# Mutating an antibody Fv against LppO

The target is the putative lipoprotein LppO from Mycobacterium tuberculosis.

Target sequence: CSAHSGPGSPPSAPSAPAAATVMVEGHTHTISGVVECRTSPAVRTATPSESGTQTTRVNAHDDSASVTLSLSDSTPPDVNGFGISLKIGSVDYQMPYQPVQSPTQVEATRQGKSYTLTGTGHAVIPGQTGMRELPFGVHVTCP

Starting Fv, with heavy (HC) and light (LC) chains each numbered sequentially: VH: QITLKESGPTLVKPTQTLTLTCTFSGFSLSTSEVSISWIRQPPGKALEWLALIWYEDDKQNNPSLKSRLTVTKDTSKNQVVLTMTNMDPVDTATYYCARADFYYTVDYWGQGTLVTVSS VL: DIQMTQSPSSLSTSVGDRVTITCRASQGISNDLAWYQQKPGKAPKLLIYEASKLQSGVASRFSGSGSGTDFTFTISSLQPEDVATYFCQQGLVPPLTFGQGTKLEIK

Predicted starting complex, target first:
Amino acid sequence: CSAHSGPGSPPSAPSAPAAATVMVEGHTHTISGVVECRTSPAVRTATPSESGTQTTRVNAHDDSASVTLSLSDSTPPDVNGFGISLKIGSVDYQMPYQPVQSPTQVEATRQGKSYTLTGTGHAVIPGQTGMRELPFGVHVTCP
Amino acid sequence: QITLKESGPTLVKPTQTLTLTCTFSGFSLSTSEVSISWIRQPPGKALEWLALIWYEDDKQNNPSLKSRLTVTKDTSKNQVVLTMTNMDPVDTATYYCARADFYYTVDYWGQGTLVTVSS
Amino acid sequence: DIQMTQSPSSLSTSVGDRVTITCRASQGISNDLAWYQQKPGKAPKLLIYEASKLQSGVASRFSGSGSGTDFTFTISSLQPEDVATYFCQQGLVPPLTFGQGTKLEIK
């Protein structure tokens, strides 16, 4: 509430600032840092081929989390890939995703500038062997 | 035109704290959406990513070293500083600062500085 | 951490030969893979990003392919100045990780 040091804030994003949340294994974290979104032409020679006409790449990060998404402009969006890094207490989760591996376990929707991804992914935890299949969710609003 | 250069001590005794400064030119953290990473290479071994600091000041550390590392920046001086505590001979390496883009691609590297940790 | 494993660890071949180096990720990393060249005593130089895209100013004999976990780096016709160690790097999520390198020499 009283966080700002300066009263003369620039006129940007007054009612609904850019935001991101990430959940892994039921633990939800709101990313307090930057959300950046960049759109470029879809790359047909990528593997897998990027659908639609444009691909949006999203980076959202703070000191505790990093979320990287690659999403098509189709309806619903195709997920070209994502990566989640999330620190919860003493546990560091790292969950990469590649659609070649059981892509039906991930659903994405877009509404305006917001994307919501849900499903399960394979997480690697530093200091542990093997992978764990865990539920995840991401909600991100581009600036 | 883009350059990065590491500066700091080249010899450190075990248990001491290492402080390295990366001075860069040809871009500014205030106007570029990039990060500065610290990466080291022990003699004859693979590169190891240590930490990064984003232009907006968010930071990420390698979990294997996180309690030992602090990264800060001074945008007005085009500098990023790495502090690494409790140095040990196994930390002997060439230390690089490097620029990474929005997608974690490292596109410009400093020349590196060899830091030797010995009695 | 996502582990990056390169093959072979070293390679000796002749000028003009085709060189192939592979990189395997322990988890899928989409196309977020870069290839670097490092000559002795020098910092790495970026050659390939996003698995297959050639960095500006890099010779066209260098190329990359792959997605997911298996990636290939190719020099179509080896030149004397290509003697170096080559590394892959995943850029999908921190901690960023590198392959152990492939040392390339000329017979």
């Amino acid at each position: 509430c009283s966080a700002h040091s300066g009263p003369g804030s620039p006129p940007s994003a007054p009612s609904a600032p850019a935001a991101a949340t990430v959940m892994v294994e039921g633990h939800t974290h709101t990313i307090s840092g930057v959300v950046e979104c960049r759109t470029s032409p879809a790359v047909r020679t990528a593997t897998p081929s990027e659908s639609g006409t444009q691909t949006t790449r999203v980076n959202a990060h703070d000191d505790s989390a990093s979320v990287t998404l690659s999403l098509s402009d189709s309806t619903p969006p195709d997920v070209n890939g994502f990566g989640i890094s999330l620190k919860i207490g003493s546990v560091d989760y790292q969950m990469p995703y590649q659609p070649v591996q059981s892509p039906t376990q991930v659903e994405a929707t877009r509404q305006g500038k917001s994307y919501t991804l849900t499903g399960t992914g394979h997480a690697v935890i530093p200091g542990q062997t093997g992978m764990r299949e865990l539920p995840f969710g991401v909600h991100v609003t581009c600036p | 035109q883009i350059t990065l250069k590491e500066s700091g001590p080249t010899l450190v005794k075990p248990t001491q704290t290492l402080t390295l400064t990366c001075t860069f030119s040809g871009f500014s953290l205030s106007t570029s959406e990039v990060s500065i990473s610290w990466i080291r290479q022990p003699p004859g071994k693979a590169l190891e990513w240590l930490a990064l600091i984003w232009y907006e000041d968010d930071k990420q550390n390698n979990p294997s070293l996180k309690s030992r590392l602090t990264v800060t920046k001074d945008t007005s001086k085009n500098q990023v500083v790495l502090t690494m505590t409790n140095m040990d001979p196994v930390d002997t390496a060439t230390y690089y600062c490097a620029r990474a883009d929005f997608y974690y691609t490292v596109d410009y590297w400093g020349q590196g500085t060899l830091v030797t940790v010995s009695s | 951490d996502i582990q990056m494993t390169q093959s072979p660890s070293s390679l000796s071949t002749s000028v003009g030969d085709r060189v192939t180096i592979t990189c395997r990720a322990s988890q899928g990393i989409s196309n977020d893979l870069a290839w670097y060249q490092q000559k002795p005593g020098k910092a790495p130089k970026l050659l390939i990003y996003e698995a297959s895209k050639l960095q500006s100013g890099v010779a066209s004999r260098f190329s990359g392919s792959g997605s997911g976990t298996d990636f290939t780096f190719t020099i179509s016709s080896l030149q004397p100045e290509d003697v170096a160690t080559y590394f892959c790097q995943q850029g999908l999520v921190p901690p960023l990780t590198f392959g152990q390198g492939t040392k390339l020499e000329i017979k």

None of these antibodies has been made or assayed, so every structure and binding effect is a prediction.

1. HC Phe102→Asn is predicted to be severely damaging. In the starting design, this CDR-H3 ring rests against target Glu36 and Asn59. With a small polar amide there, the Fv has no reliable placement, suggesting that the ring's broad surface matters. The starting design remains the current lead.

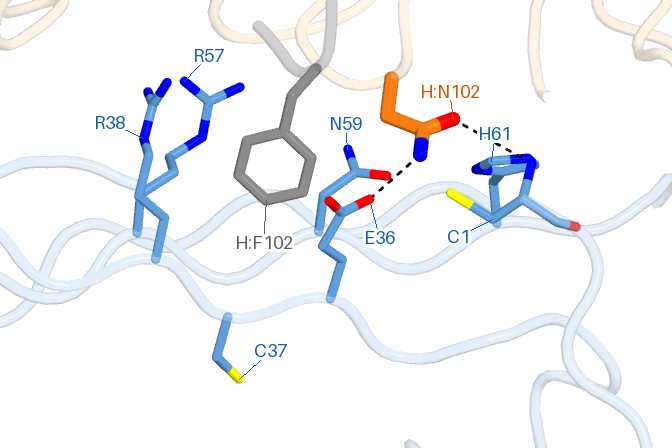
HC Phe102→Asn near target Glu36, Asn59 and His61, with the old side chain gray, the new one orange and target residues blue. Each close-up shows one of several predicted models, with close polar atoms joined by dashes; the description keeps to bonds found in a majority of the models.

2. HC Trp54→Asn together with LC Ser30→Leu improves predicted binding and becomes the current lead. In CDR-H2, the tryptophan lay against target His61, whereas the asparagine finds no lasting partner. In CDR-L1, a backbone hydrogen bond to target Gln98 gives way to leucine packing at target Ser70 and Gly81, small residues that plausibly leave room for it. CDR-H3 also gains hydrogen bonds to target His61 and Glu36, while HC Glu56 and HC Lys66 lose contacts. This variant cannot divide the credit between its mutations.

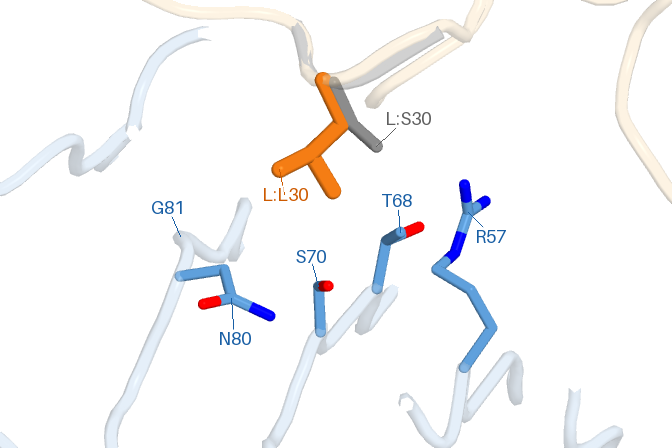
LC Ser30→Leu near target Ser70 and Gly81, with the old binder overlaid on the new pose.

3. LC Asp32→Glu is inferior by the score and is dropped. Either acid forms a salt bridge from CDR-L1 to target Arg57, but the variant loses the hydrogen bond between HC Tyr103 and target Glu36, despite gains elsewhere. Accommodating the extra methylene may nudge the rest of the interface.

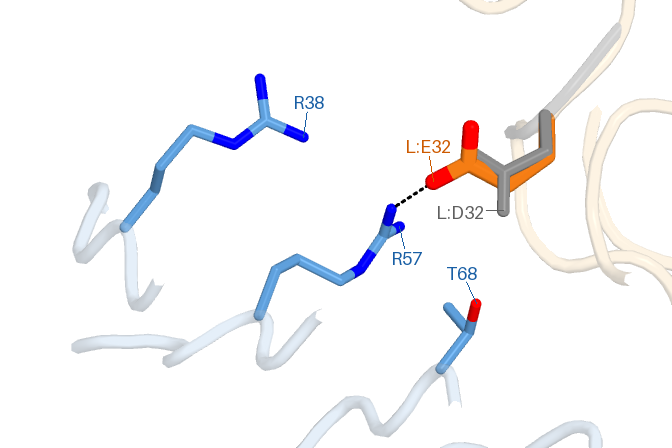
LC Asp32→Glu with target Arg38, Arg57 and Thr68.

4. With HC Tyr103→Phe, predicted binding is essentially unchanged, and the current lead stands. Removing the hydroxyl costs this CDR-H3 residue its hydrogen bond to target Glu36. The ring still meets target Glu36 and Asn59 and now also Arg38, Arg57 and Val58, so wider packing may make up the difference.

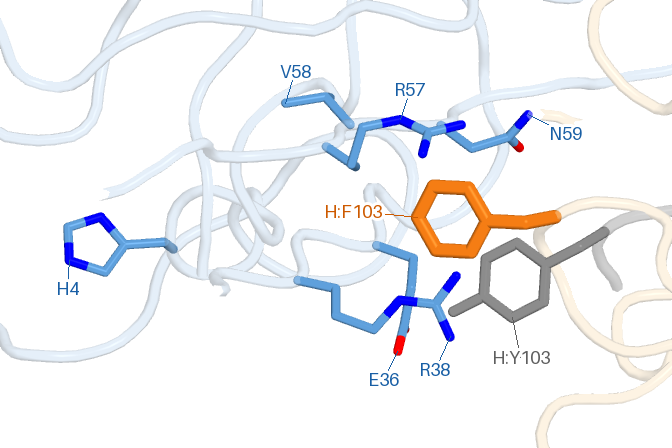
HC Tyr103→Phe among target Glu36, Arg38, Arg57 and Asn59.

5. LC Val93→Leu sharply reduces predicted binding and is discarded. The CDR-L3 valine fits against target strand residues Gly83, Ile84, Ser85 and Gln94, while the leucine variant yields no trustworthy complex. Both side chains are hydrophobic, so length and branching are the likely issue.

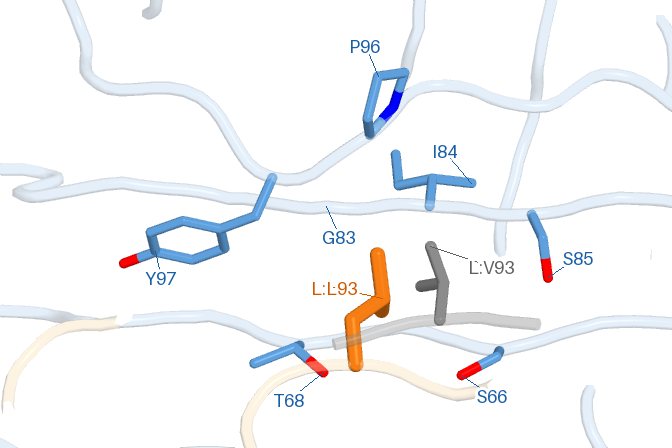
LC Val93→Leu beside target Gly83, Ile84 and Ser85.

6. Combining HC Gln60→Tyr with HC Phe102→His is far inferior by the score. In the current lead, the CDR-H2 glutamine hydrogen-bonds to the backbone of target Asp62, and the phenylalanine covers target Val34, Glu36, Asn59 and His61. The variant cannot be placed with confidence. Added bulk at the first position or a more polar ring at the second could be responsible, and neither is kept.

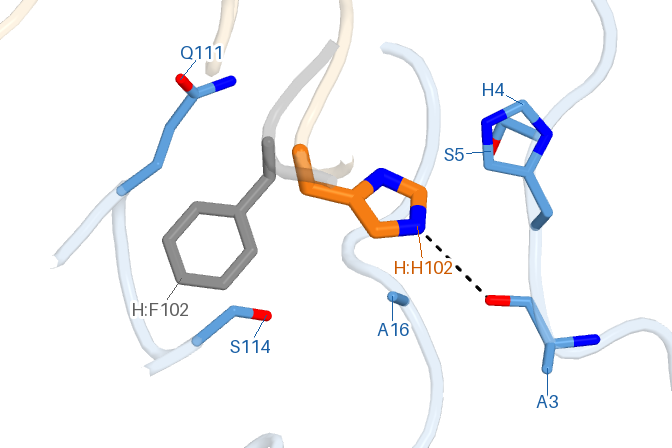
HC Phe102→His with target Ala3, His4 and Ser5, the old binder overlaid on the new pose.

7. HC Phe102→Tyr plus HC Tyr104→Glu is predicted to be highly damaging and is set aside. In the current lead, both CDR-H3 rings touch target His61, and HC Tyr104 hydrogen-bonds to target Ser66. No dependable pose emerges once one ring gains a hydroxyl and the other becomes an acid, and the two effects cannot be separated.

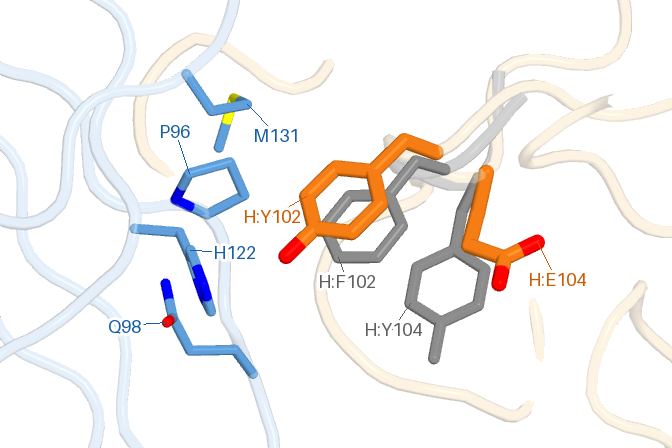
HC Phe102→Tyr and HC Tyr104→Glu with target Pro96, Gln98, His122 and Met131, the old binder overlaid on the new pose.

8. LC Pro94→His is predicted to be tolerated, without displacing the current lead. Histidine retains this CDR-L3 position's contact with target Ser66 and its backbone hydrogen bond to target Ser85, but loses the one to target Gln94. The Fv shifts, with CDR-H2 trading contacts at target Asp62 for others at His61 and Glu36, an exchange that seems roughly even.

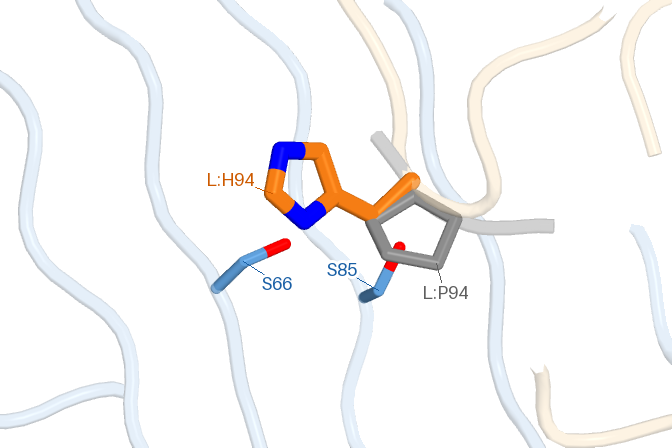
LC Pro94→His next to target Ser66 and Ser85.

9. For HC Tyr104→Asn, predicted binding is greatly reduced, so the tyrosine stays. Its ring leans on target His61 while it hydrogen-bonds to target Ser66, and without it the binding mode is uncertain. Asparagine, like the glutamate tried earlier, can form hydrogen bonds but probably lacks the reach and flat surface to do both jobs.

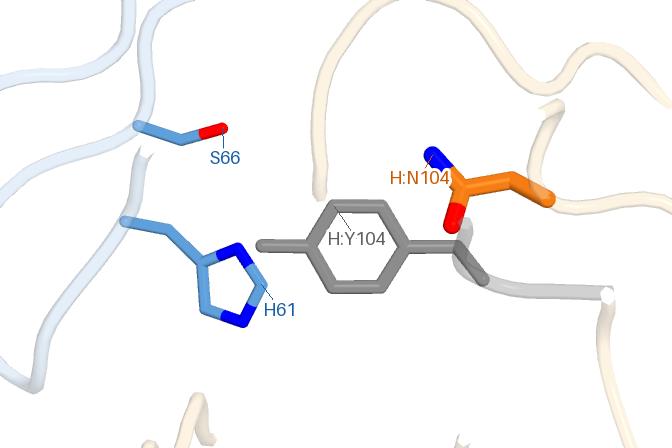
HC Tyr104→Asn with target His61 and Ser66.

10. By the score, LC Gly28→His is far inferior to the current lead. This CDR-L1 glycine only grazes target Pro96, Gln98 and Gln101, yet replacing it leaves no convincing pose. There may be no room for a ring, or the loop may need a backbone shape that glycine adopts more easily.

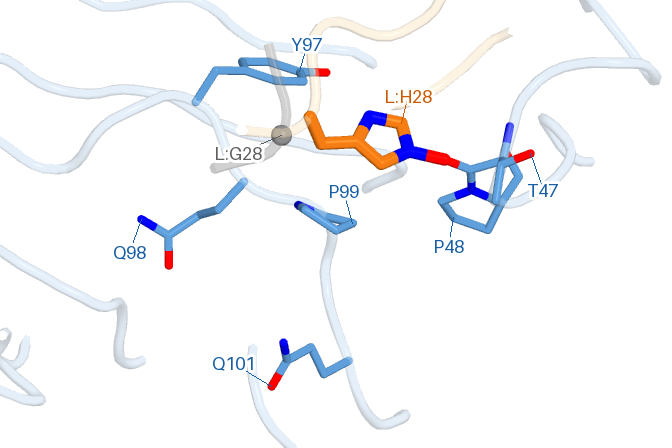
LC Gly28→His near target Gln98, Pro99 and Gln101.

11. LC Asn31→Tyr is predicted to be advantageous and joins the current lead. The CDR-L1 asparagine hydrogen-bonded to target Arg57, and tyrosine does so while also packing against it. Aromatic rings pair well with arginine's long chain and flat guanidinium group, which plausibly explains the gain.

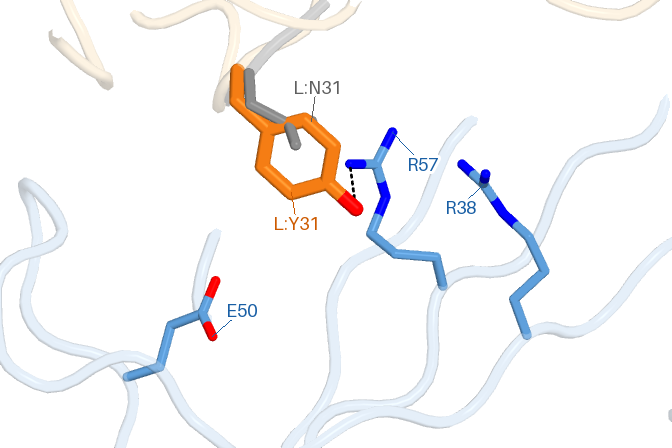
LC Asn31→Tyr among target Arg38, Glu50 and Arg57.

12. HC Asp107→Gln reduces predicted binding and is not retained. Neither residue at this CDR-H3 position consistently touches the target. Elsewhere, a backbone hydrogen bond between LC Gly68 and target Thr47 disappears, while bonds to target Arg38 and Gln101 appear. These contacts do not clearly explain the result.

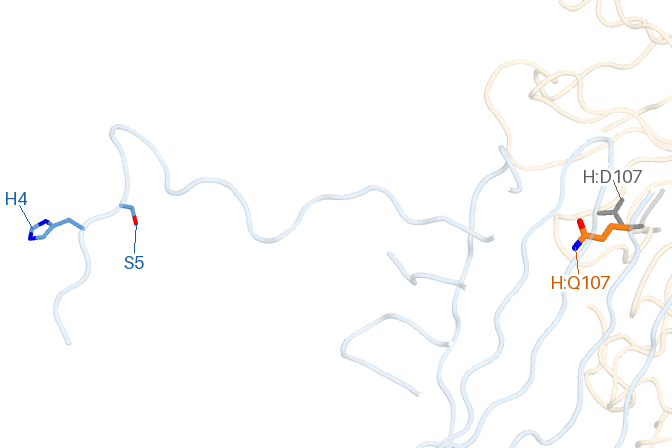
HC Asp107→Gln with target His4 and Ser5.

13. Pairing the reversion LC Tyr31→Asn with LC Asp32→Ser leaves predicted binding about unchanged, and the current lead is kept. Target Arg57 loses the ring packing and the salt bridge but hydrogen-bonds to both new residues, while HC Glu33 gains contacts at target His4 and Gly6. Since asparagine alone was inferior to tyrosine, the serine may compensate, and the salt bridge appears replaceable here.

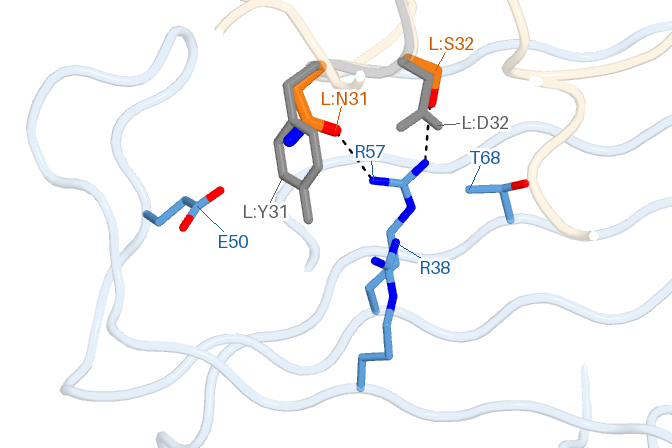
LC Tyr31→Asn and LC Asp32→Ser around target Arg38, Arg57 and Thr68.

14. The reversions LC Leu30→Ser and LC Tyr31→Asn are together predicted to be very damaging, and neither is adopted. The Fv takes a different pose: serine hydrogen-bonds to target Glu50 and Ser70 in place of leucine's packing, and asparagine sits against target Val43 instead of Arg57. The loss exceeds what the tyrosine gained in variant 11, suggesting that the leucine also contributes.

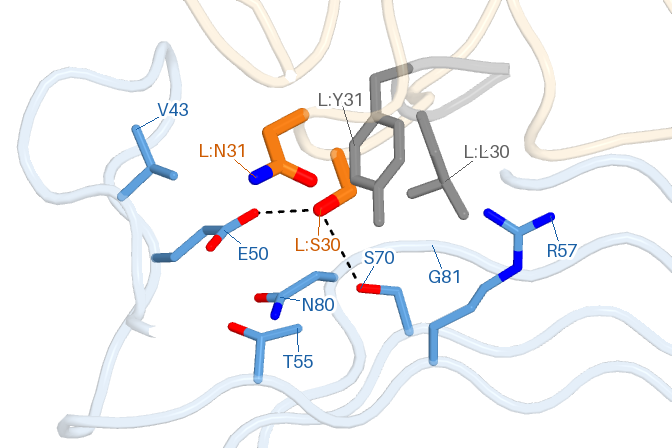
LC Leu30→Ser and LC Tyr31→Asn with target Val43, Glu50, Arg57 and Ser70.

15. HC Glu33→Tyr is superior by the score and becomes the current lead. The CDR-H1 glutamate scarcely reached target Val34, whereas tyrosine packs against it, although LC Ser67 loses touch with target Ala46. A ring probably suits the nonpolar valine better, and removing a charge that began near target Glu36 may also help.

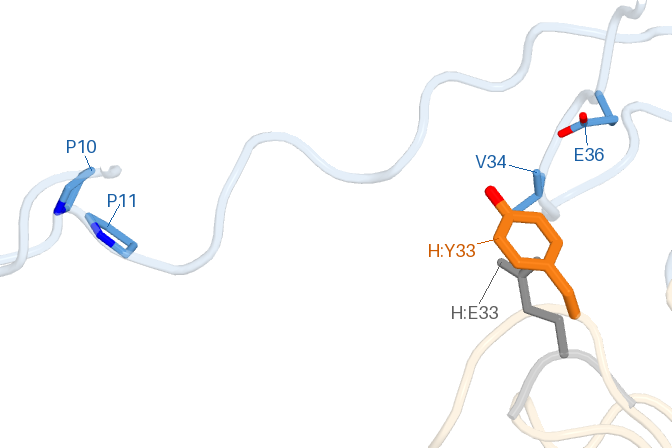
HC Glu33→Tyr beside target Val34 and Glu36.

16. HC Lys59→Asn is predicted to be tolerated, with no clear gain, and is not carried forward. Either CDR-H2 residue merely brushes target Asp63, so the lysine's charge seems to add little. Contacts gained and lost elsewhere apparently balance.

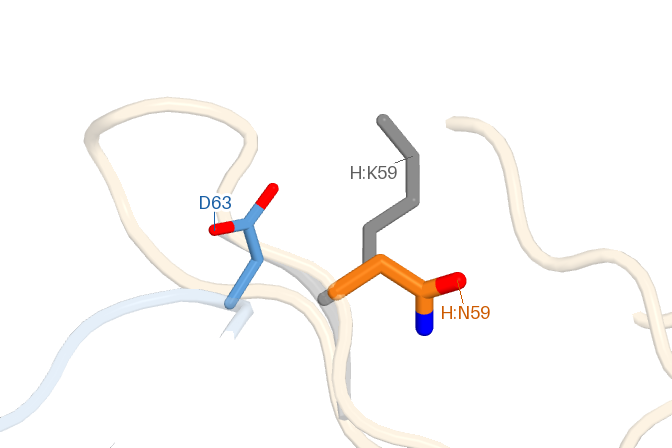
HC Lys59→Asn near target Asp63.

17. With HC Tyr103→Leu and LC Glu50→Trp, predicted binding is strongly reduced, and the current lead stands. The tyrosine engaged target Glu36, Arg38 and Asn59, and the CDR-L2 glutamate formed a salt bridge with target Arg38. The variant docks differently, with both new residues at target Pro96 and Gln98. Losing polar partners for the charged patch may drive the move, though neither mutation is isolated.

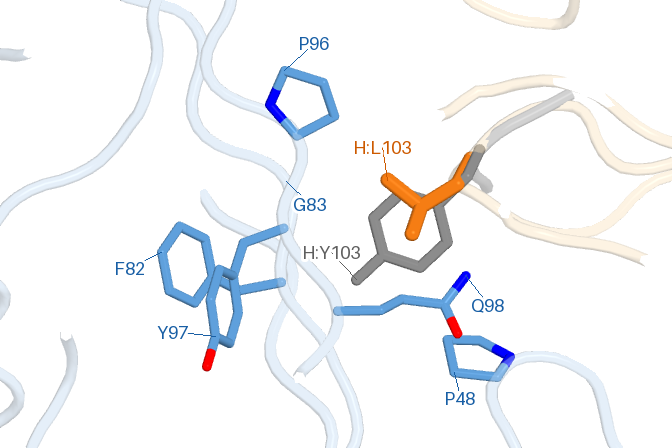
HC Tyr103→Leu with target Pro96, Tyr97 and Gln98, the old binder overlaid on the new pose.

The best design overall is variant 15, whose predicted binding is greatly improved over the start and whose interface is confidently modelled. It carries HC Glu33→Tyr, HC Trp54→Asn, LC Ser30→Leu and LC Asn31→Tyr.

Final sequence: VH: QITLKESGPTLVKPTQTLTLTCTFSGFSLSTSYVSISWIRQPPGKALEWLALINYEDDKQNNPSLKSRLTVTKDTSKNQVVLTMTNMDPVDTATYYCARADFYYTVDYWGQGTLVTVSS VL: DIQMTQSPSSLSTSVGDRVTITCRASQGILYDLAWYQQKPGKAPKLLIYEASKLQSGVASRFSGSGSGTDFTFTISSLQPEDVATYFCQQGLVPPLTFGQGTKLEIK

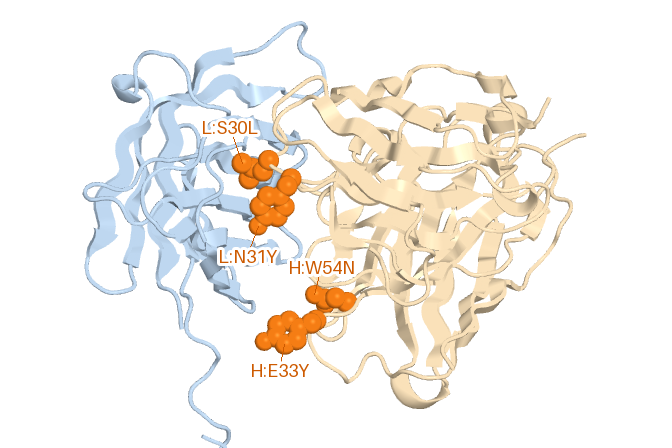
The final complex, with the target pale blue, the Fv pale orange and side chains that differ from the start as orange spheres.

Against LppO, the predictions favor aromatic residues over target Val34, Glu36, Asn59 and His61: HC Tyr33, HC Phe102, HC Tyr104, and tyrosine or phenylalanine at HC position 103. They favor well-fitted aliphatic residues along the target's strands, with LC Leu30 at Ser70 and Gly81 and LC Val93 at Gly83 and Ile84. LC Leu92 packs alongside but was never varied.

The target's arginines appear to suit polar partners, with LC Glu50 at Arg38 and a short side chain such as LC Asp32 at Arg57. LC Tyr31 is also favored, although its Arg57 contact is not evident in the final model.

The predictions argue against small polar replacements for HC Phe102 or HC Tyr104, extra bulk at LC Gly28 or LC Val93, a longer acid at LC Asp32, and glutamine in place of HC Asp107.